Biochemist: The target is a DUF192 domain-containing protein from Negativicutes: MRKIYLSLQDSAADNLLEISVADTFLSRLKGLLGTAELAENQGLLLCNCNSVHMIGMRYALDIVYLDKNGVILKIIENLKPWQTSYCWSAKDTLEVKSGTIQRLHWKVGDQLRQNK

The starting design is a 92-residue minibinder: NNMTPDQKKALELLKELKAKIKEKFGSKSNENMVQAIKNILIKTGLTDKQAKEFLEFVKIIYDIVDTVDLTKEQAELLLILVDIAYVGLANQ

Predicted structure:
């Protein structure tokens, strides 16, 4: 699975997140099922996706809904196993380790950018 | 019936998943799940690549069913995921 690196616009590169990309139907549906909990700097980007299911998950995630420009539209902190969420207007959905939003102080309206 | 090897493997794995869920929850608790599994067992043409991807996904679901103490509702949701995966791959 290919990887990209994301950070907040105008932030220092030392807050870089290593993000795996799910850009096929099945990789989006599978998400992180059957995987160990993410490391602090890891995540999964669901491309062309405006919803998340946590069906069969064993750990919670922070969920970030993005517009086409990487602007944060909606945040769900600590989405628990067996829950779902959606954001009608989102272009992409980002999954990160639970607690990442608080640690990095991300908020609606912030813009993420891809590095490298 | 002239199924490819990967189509045969997909059908066998679906039958094994059905049997595992029936064993865990009994035949009475399986009635809605039996309906969902029958819909999944509808023969459709998956390519070799799609069949391999589907098999890997079903193996993940098997591991969850085998290792997690599931409610009946949770097992039904896992079967719905399997149905969505199959139909979505078949419609690509």
């Amino acid at each position: 699975m290919r990887k990209i690196y994301l950070s907040l616009q105008d932030s220092a590169a030392d807050n870089l997140l290593e993000i795996s990309v799910a850009d096929t139907f099945l990789s989006r549906l599978k998400g992180l099922l059957g995987t160990a909990e993410l490391a602090e700097n890891q995540g999964l980007l669901l491309c062309n996706c405006n919803s998340v299911h946590m069906i069969g998950m064993r750990y919670a995630l922070d969920i970030v809904y993005l517009d086409k420009n990487g602007v944060i539209l909606k945040i769900i902190e600590n989405l628990k196993p067996w829950q779902t969420s959606y954001c009608w207007s989102a272009k992409d959905t980002l999954e990160v380790k639970s607690g990442t939003i608080q640690r990095l102080h991300w908020k609606v309206g912030d813009q993420l950018r891809q590095n490298k | 019936n002239n199924m490819t090897p990967d189509q045969k493997k997909a059908l066998e794995l679906l039958k094994e998943l059905k049997a595992k869920i029936k064993e865990k929850f009994g035949s009475k608790s399986n009635e809605n799940m039996v309906q969902a599994i029958k819909n999944i067992l509808i023969k459709t043409g998956l390519t070799d690549k799609q069949a391999k991807e589907f098999l890997e996904f079903v193996k993940i679901i098997y591991d969850i069913v085998d290792t997690v103490d599931l409610t009946k509702e949770q097992a039904e949701l896992l079967l719905i995921l399997v149905d969505i995966a199959y139909v979505g791959l078949a419609n690509q």

Where do they meet?

Structural biologist: Binder helices 3 and 4 cover a largely hydrophobic site, including the target's helical Leu26, Leu29 and Lys30, strand residue His53, and loop residues Leu33, Ile55, Gly56, Arg58 and Trp82. All structures and binding outcomes here are computed, not measured.

Biochemist: Is the first step, E53Y with L81F in the binder, a gain or a loss for binding?

Structural biologist: A large predicted loss. Binder Glu53 grazes target Leu26, while binder Leu81 rests against target His53 and Ile55. The aromatic replacements yield no reliable pose, so contacts cannot explain the drop.

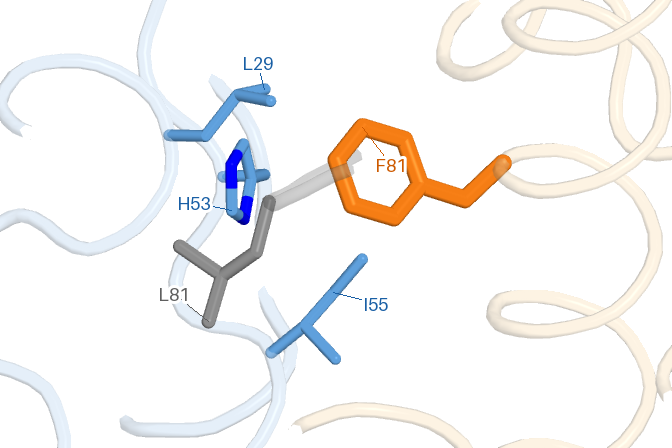
L81F near target Leu29, His53 and Ile55, with the old binder overlaid on the new pose (old side chain gray, new orange, target residues blue). The close-ups each come from a single predicted structure, whose polar contacts are dashed; the text follows the consensus of the predictions, so the two can differ.

Biochemist: With T4V and E73K, is binding tightened or loosened?

Structural biologist: Tightened, the prediction says, and this becomes the running best. Neither loop position 4 nor position 73 in helix 4 touches the target steadily, before or after. Binder Phe57 and Leu77 ease off target Leu29 and Ile55 respectively, which leaves the gain unexplained.

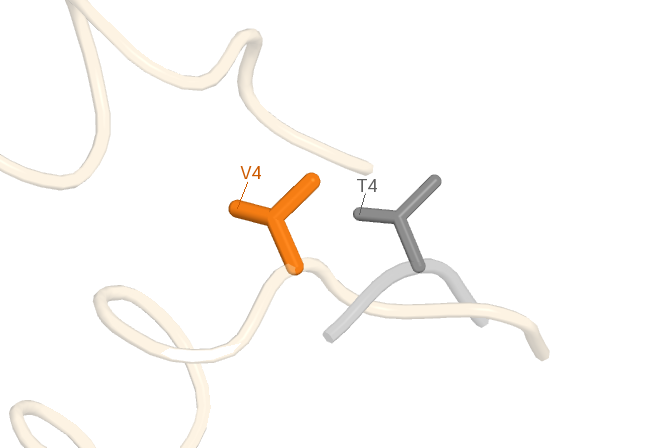
T4V, with no target residue near enough to draw.

Biochemist: How does L77M with I84Q rank against the running best?

Structural biologist: About level in predicted binding, so neither is kept. In helix 4, Met77 settles against target Ile55 and Trp82, which leucine only brushes, while Gln84 gives up isoleucine's packing on target Leu29. The effects may cancel.

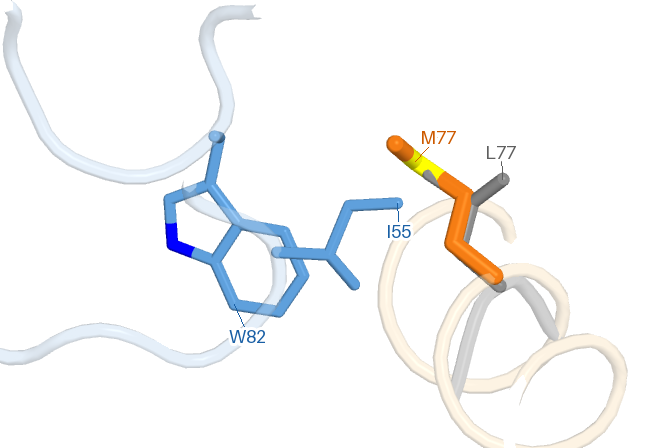
L77M beside target Ile55 and Trp82.

Biochemist: Is T67D with Q74I a gain or a loss?

Structural biologist: A heavy loss, as modelled. Binder Thr67 hydrogen-bonds to target Arg58, and binder Gln74 lies against target Trp82. Aspartate might seem a natural partner for arginine, but the variant cannot be placed confidently, leaving the cause open.

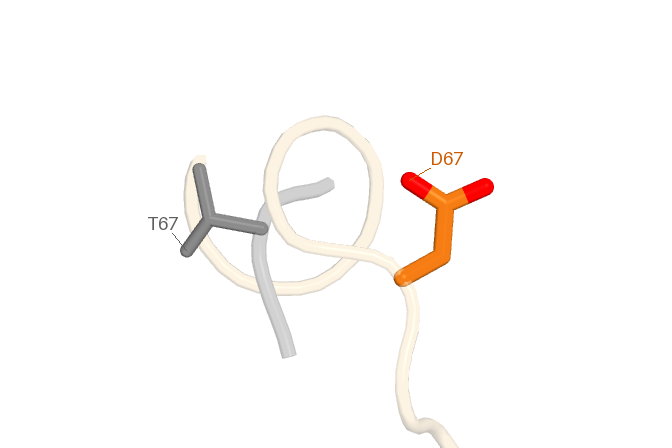
T67D, with the old binder overlaid on the new pose and no target residue near enough to draw.

Biochemist: Do D63W and A85M tighten or loosen binding?

Structural biologist: They are predicted to loosen it greatly. Binder Trp63 trades aspartate's salt bridge with target Arg58 for packing, and binder Met85 presses on target Leu29, which alanine only skims. The pose shifts: binder Ile60 and Leu77 gain target Gly34 and Trp82 respectively, while binder Glu53 and Phe57 leave target Leu26. That rearrangement may be the cost.

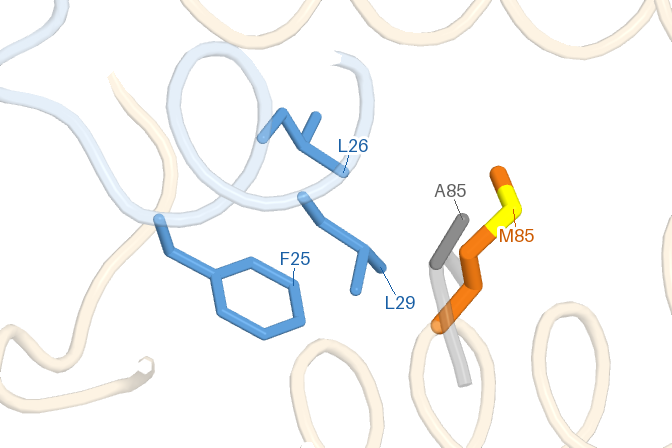
A85M beside target Phe25, Leu26 and Leu29.

Biochemist: Where does I40K with V82I rank?

Structural biologist: Above the running best in the prediction, so both carry forward. Neither position 40 in helix 2 nor 82 in helix 4 makes steady target contact in either design. Yet binder Phe57 regains target Leu29, and binder Leu77 engages target Ile55 and Trp82, suggesting an indirect effect on how the helices sit.

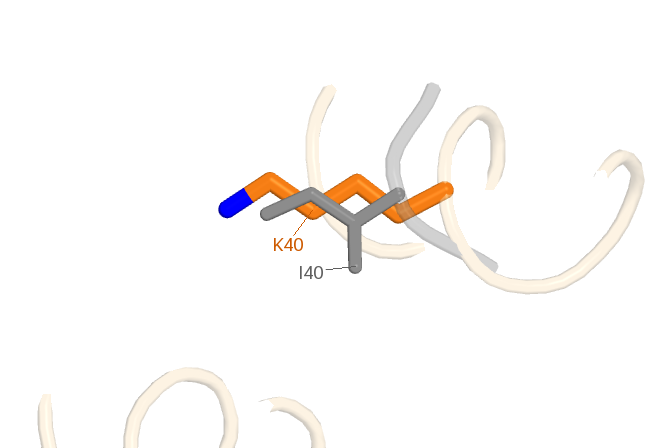
I40K, with no target residue near enough to draw.

Biochemist: Would you call I84L with A85Y a gain or a loss?

Structural biologist: A predicted wash, and neither is kept. Binder Leu84 retains target Leu29, and binder Tyr85 packs against target Leu26 and Leu29, which alanine barely reaches. Helix 3 loses contacts with those leucines but picks up target Leu33 and Gly34, so packing seems merely redistributed.

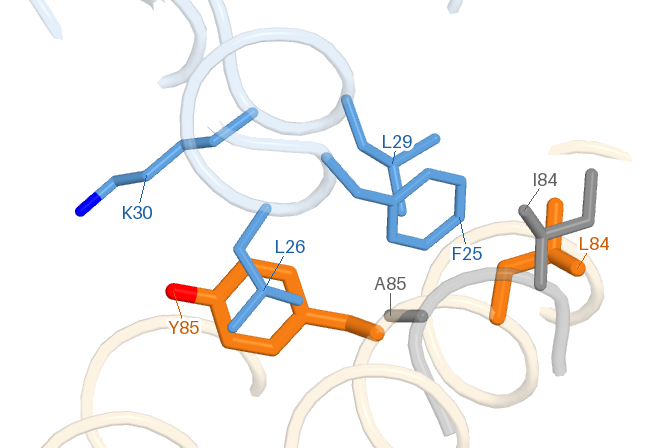
A85Y and I84L beside target Phe25, Leu26, Leu29 and Lys30.

Biochemist: Is binding tighter or looser with L70G and L81F?

Structural biologist: Much looser, by prediction. Glycine in the binder's loop forfeits Leu70's contact with target Trp82, and binder Leu77 loses that ring too. Binder Phe81 keeps target His53 and Ile55 and adds Leu33. Uncovering the tryptophan may hurt, though phenylalanine could share the blame.

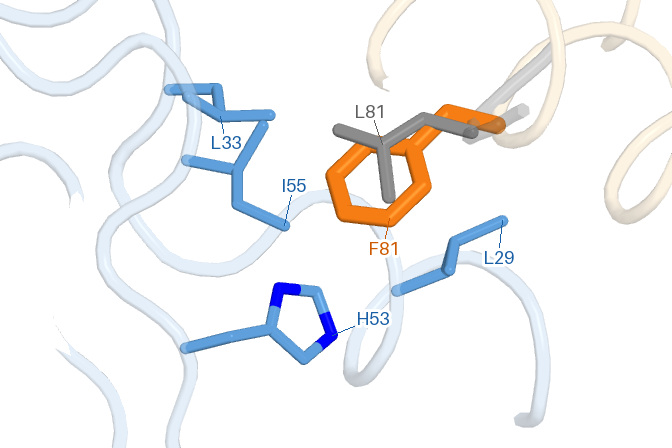
L81F beside target Leu29, Leu33, His53 and Ile55.

Biochemist: How does D63T with A85E compare with the running best?

Structural biologist: It is computed to fall far below. No dependable pose emerges, so I can only infer why. Threonine removes the charge that pairs binder Asp63 with target Arg58, and glutamate puts a charge where binder Ala85 skims the target's oily Phe25, Leu26 and Leu29.

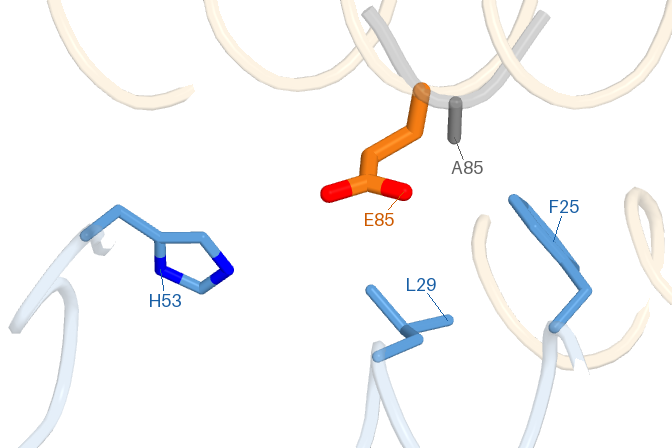
A85E near target Phe25, Leu29 and His53, with the old binder overlaid on the new pose.

Biochemist: Do V68Y and L81R bring a gain or a loss?

Structural biologist: A predicted loss. Tyr68, in the binder's loop, leans on target Arg58, which valine hardly meets. Binder Arg81 keeps target Ile55 and hydrogen-bonds to the backbone of target Leu29, but drops His53. Binder Asp63 loses its salt bridge, and binder Ile60 leaves target Lys30. The new contacts apparently cannot compensate.

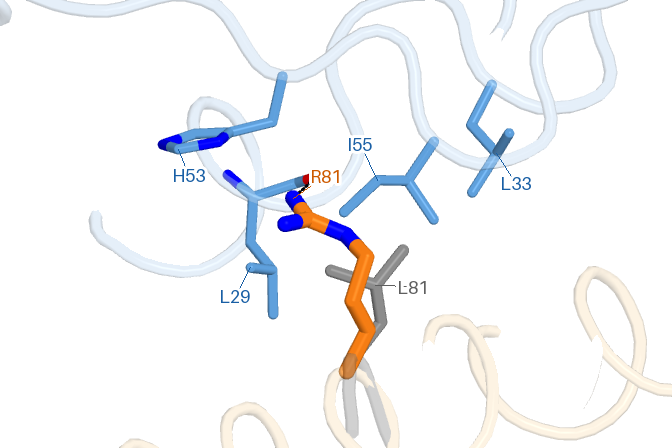
L81R beside target Leu29, Leu33, His53 and Ile55.

Biochemist: With T67Q and L77M, is binding tightened or loosened?

Structural biologist: Neither, as modelled, so the running best stands. Binder Met77 covers target Ile55 and Trp82 as leucine does. Target Arg58 loses both its hydrogen bond with binder position 67 and its salt bridge with binder Asp63, suggesting those links are not indispensable.

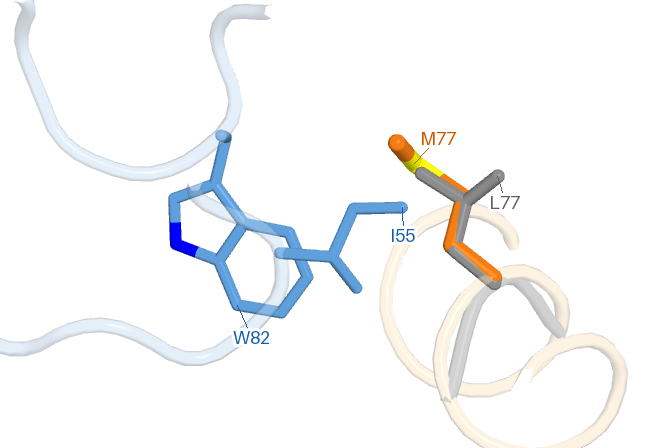
L77M beside target Ile55 and Trp82.

Biochemist: How should I60T with L70W be ranked?

Structural biologist: Far lower in predicted binding. Binder Thr60 still meets target Lys30 and Leu33, and binder Trp70 still meets target Trp82. However, binder Leu77 and Leu78 both leave target Ile55, and the salt bridge goes. Altered side-chain sizes may unseat helix 4.

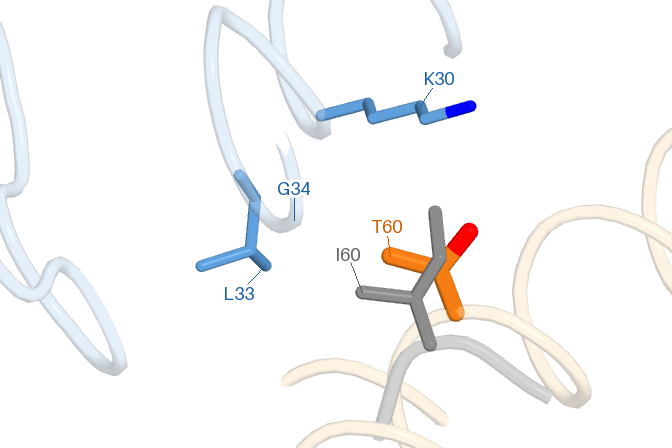
I60T beside target Lys30, Leu33 and Gly34.

Biochemist: Is I61V with L81E a gain or a loss?

Structural biologist: A large computed loss. Binder Val61 loses isoleucine's faint touch on target Leu33. Binder Glu81 keeps leucine's partners and adds a hydrogen bond to target His53, but both polar links to target Arg58 vanish. Burying a carboxylate beside target Ile55 probably costs more than the new bond repays.

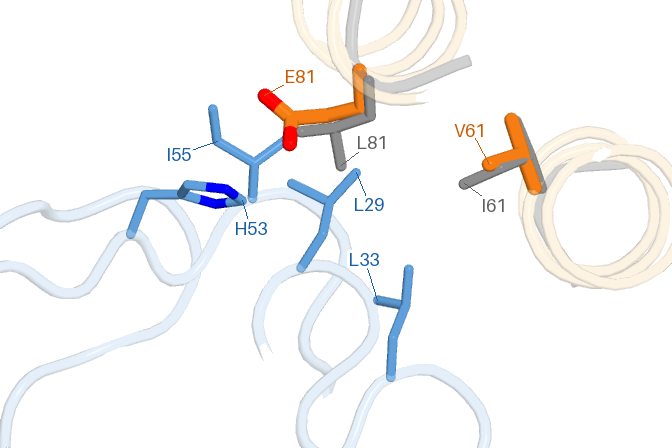
L81E and I61V beside target Leu29, Leu33, His53 and Ile55.

Biochemist: Do I60L and L78W tighten or loosen binding?

Structural biologist: They are expected to loosen it sharply. Binder Ile60 sits against target Lys30 and Leu33, and binder Leu78 against target Ile55 and Trp82. Different branching or a bulky ring might spoil that fit, but there is no trustworthy pose to check.

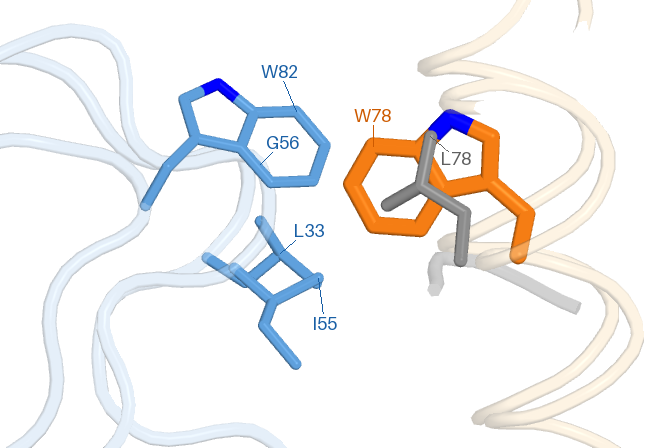
L78W beside target Leu33, Ile55, Gly56 and Trp82.

Biochemist: Where does L77K with G88F stand against the running best?

Structural biologist: Far below, as predicted. Binder Lys77 retains target Ile55 and Trp82 and hydrogen-bonds to the latter's backbone. Binder Phe88 covers target Phe25, which glycine only grazes, and binder Leu81 gains target Leu29. Both polar links to target Arg58 disappear, and partly burying lysine may be costly.

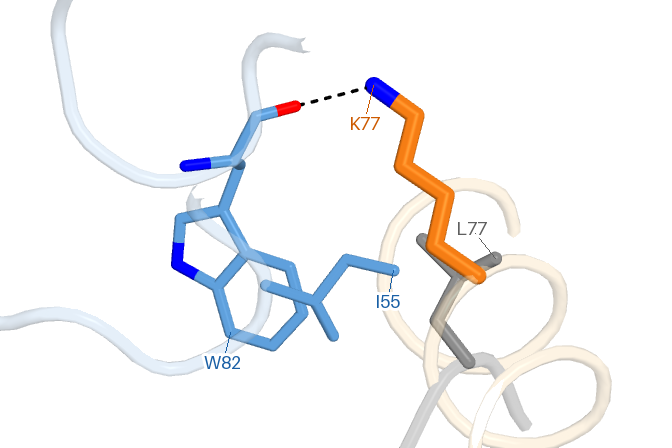
L77K beside target Ile55 and Trp82.

Biochemist: Is E53V with L89D a gain or a loss?

Structural biologist: A steep predicted loss. Binder Val53 keeps glutamate's contact with target Leu26, but binder Asp89 scarcely reaches that residue, where leucine packs, and binder Phe57 loses it too. A charge probably suits this hydrophobic patch poorly.

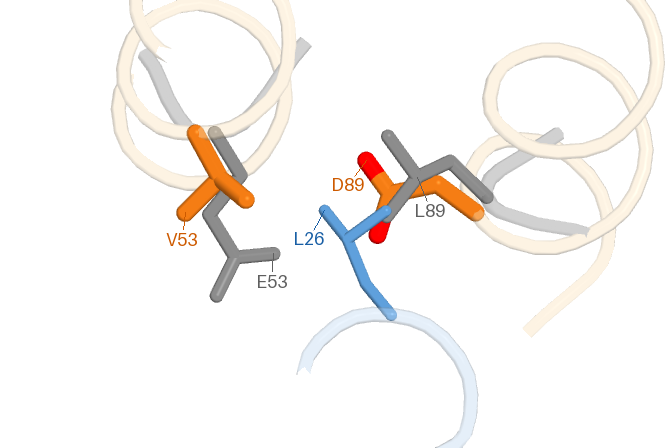
L89D and E53V beside target Leu26.

Biochemist: Which design is best overall?

Structural biologist: The one carrying T4V, I40K, E73K and V82I, with a confidently modelled interface and predicted binding far better than the start: NNMVPDQKKALELLKELKAKIKEKFGSKSNENMVQAIKNKLIKTGLTDKQAKEFLEFVKIIYDIVDTVDLTKKQAELLLILIDIAYVGLANQ

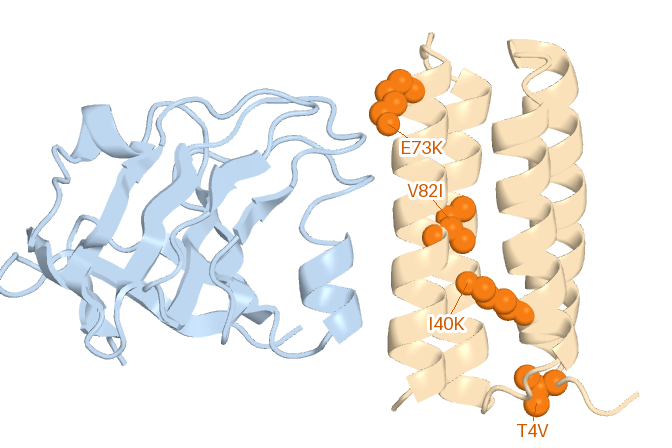
The final complex, target pale blue and binder pale orange, with side chains that differ from the start as orange spheres.

Biochemist: What does this target want from a binder?

Structural biologist: The predictions favor snug, mostly hydrophobic packing. Binder Phe57, Ile60, Ile64, Ile84 and Leu89, helped by Glu53, cover the target's Leu26, Leu29, Lys30 and Leu33. Binder leucines 70, 77, 78 and 81, with Gln74, cover target His53, Ile55 and Trp82, and methionine seems acceptable at 77. Binder Asp63 and Thr67 give target Arg58 polar partners, though one variant holds level without those bonds.

The predictions disfavor charges at binder positions 77, 81, 85 and 89, aromatic rings at 63, 70, 78 and 81, and glycine at 70, although paired substitutions leave individual blame uncertain. They favor preserving the contact face and exploring positions outside it, where both improving steps lie.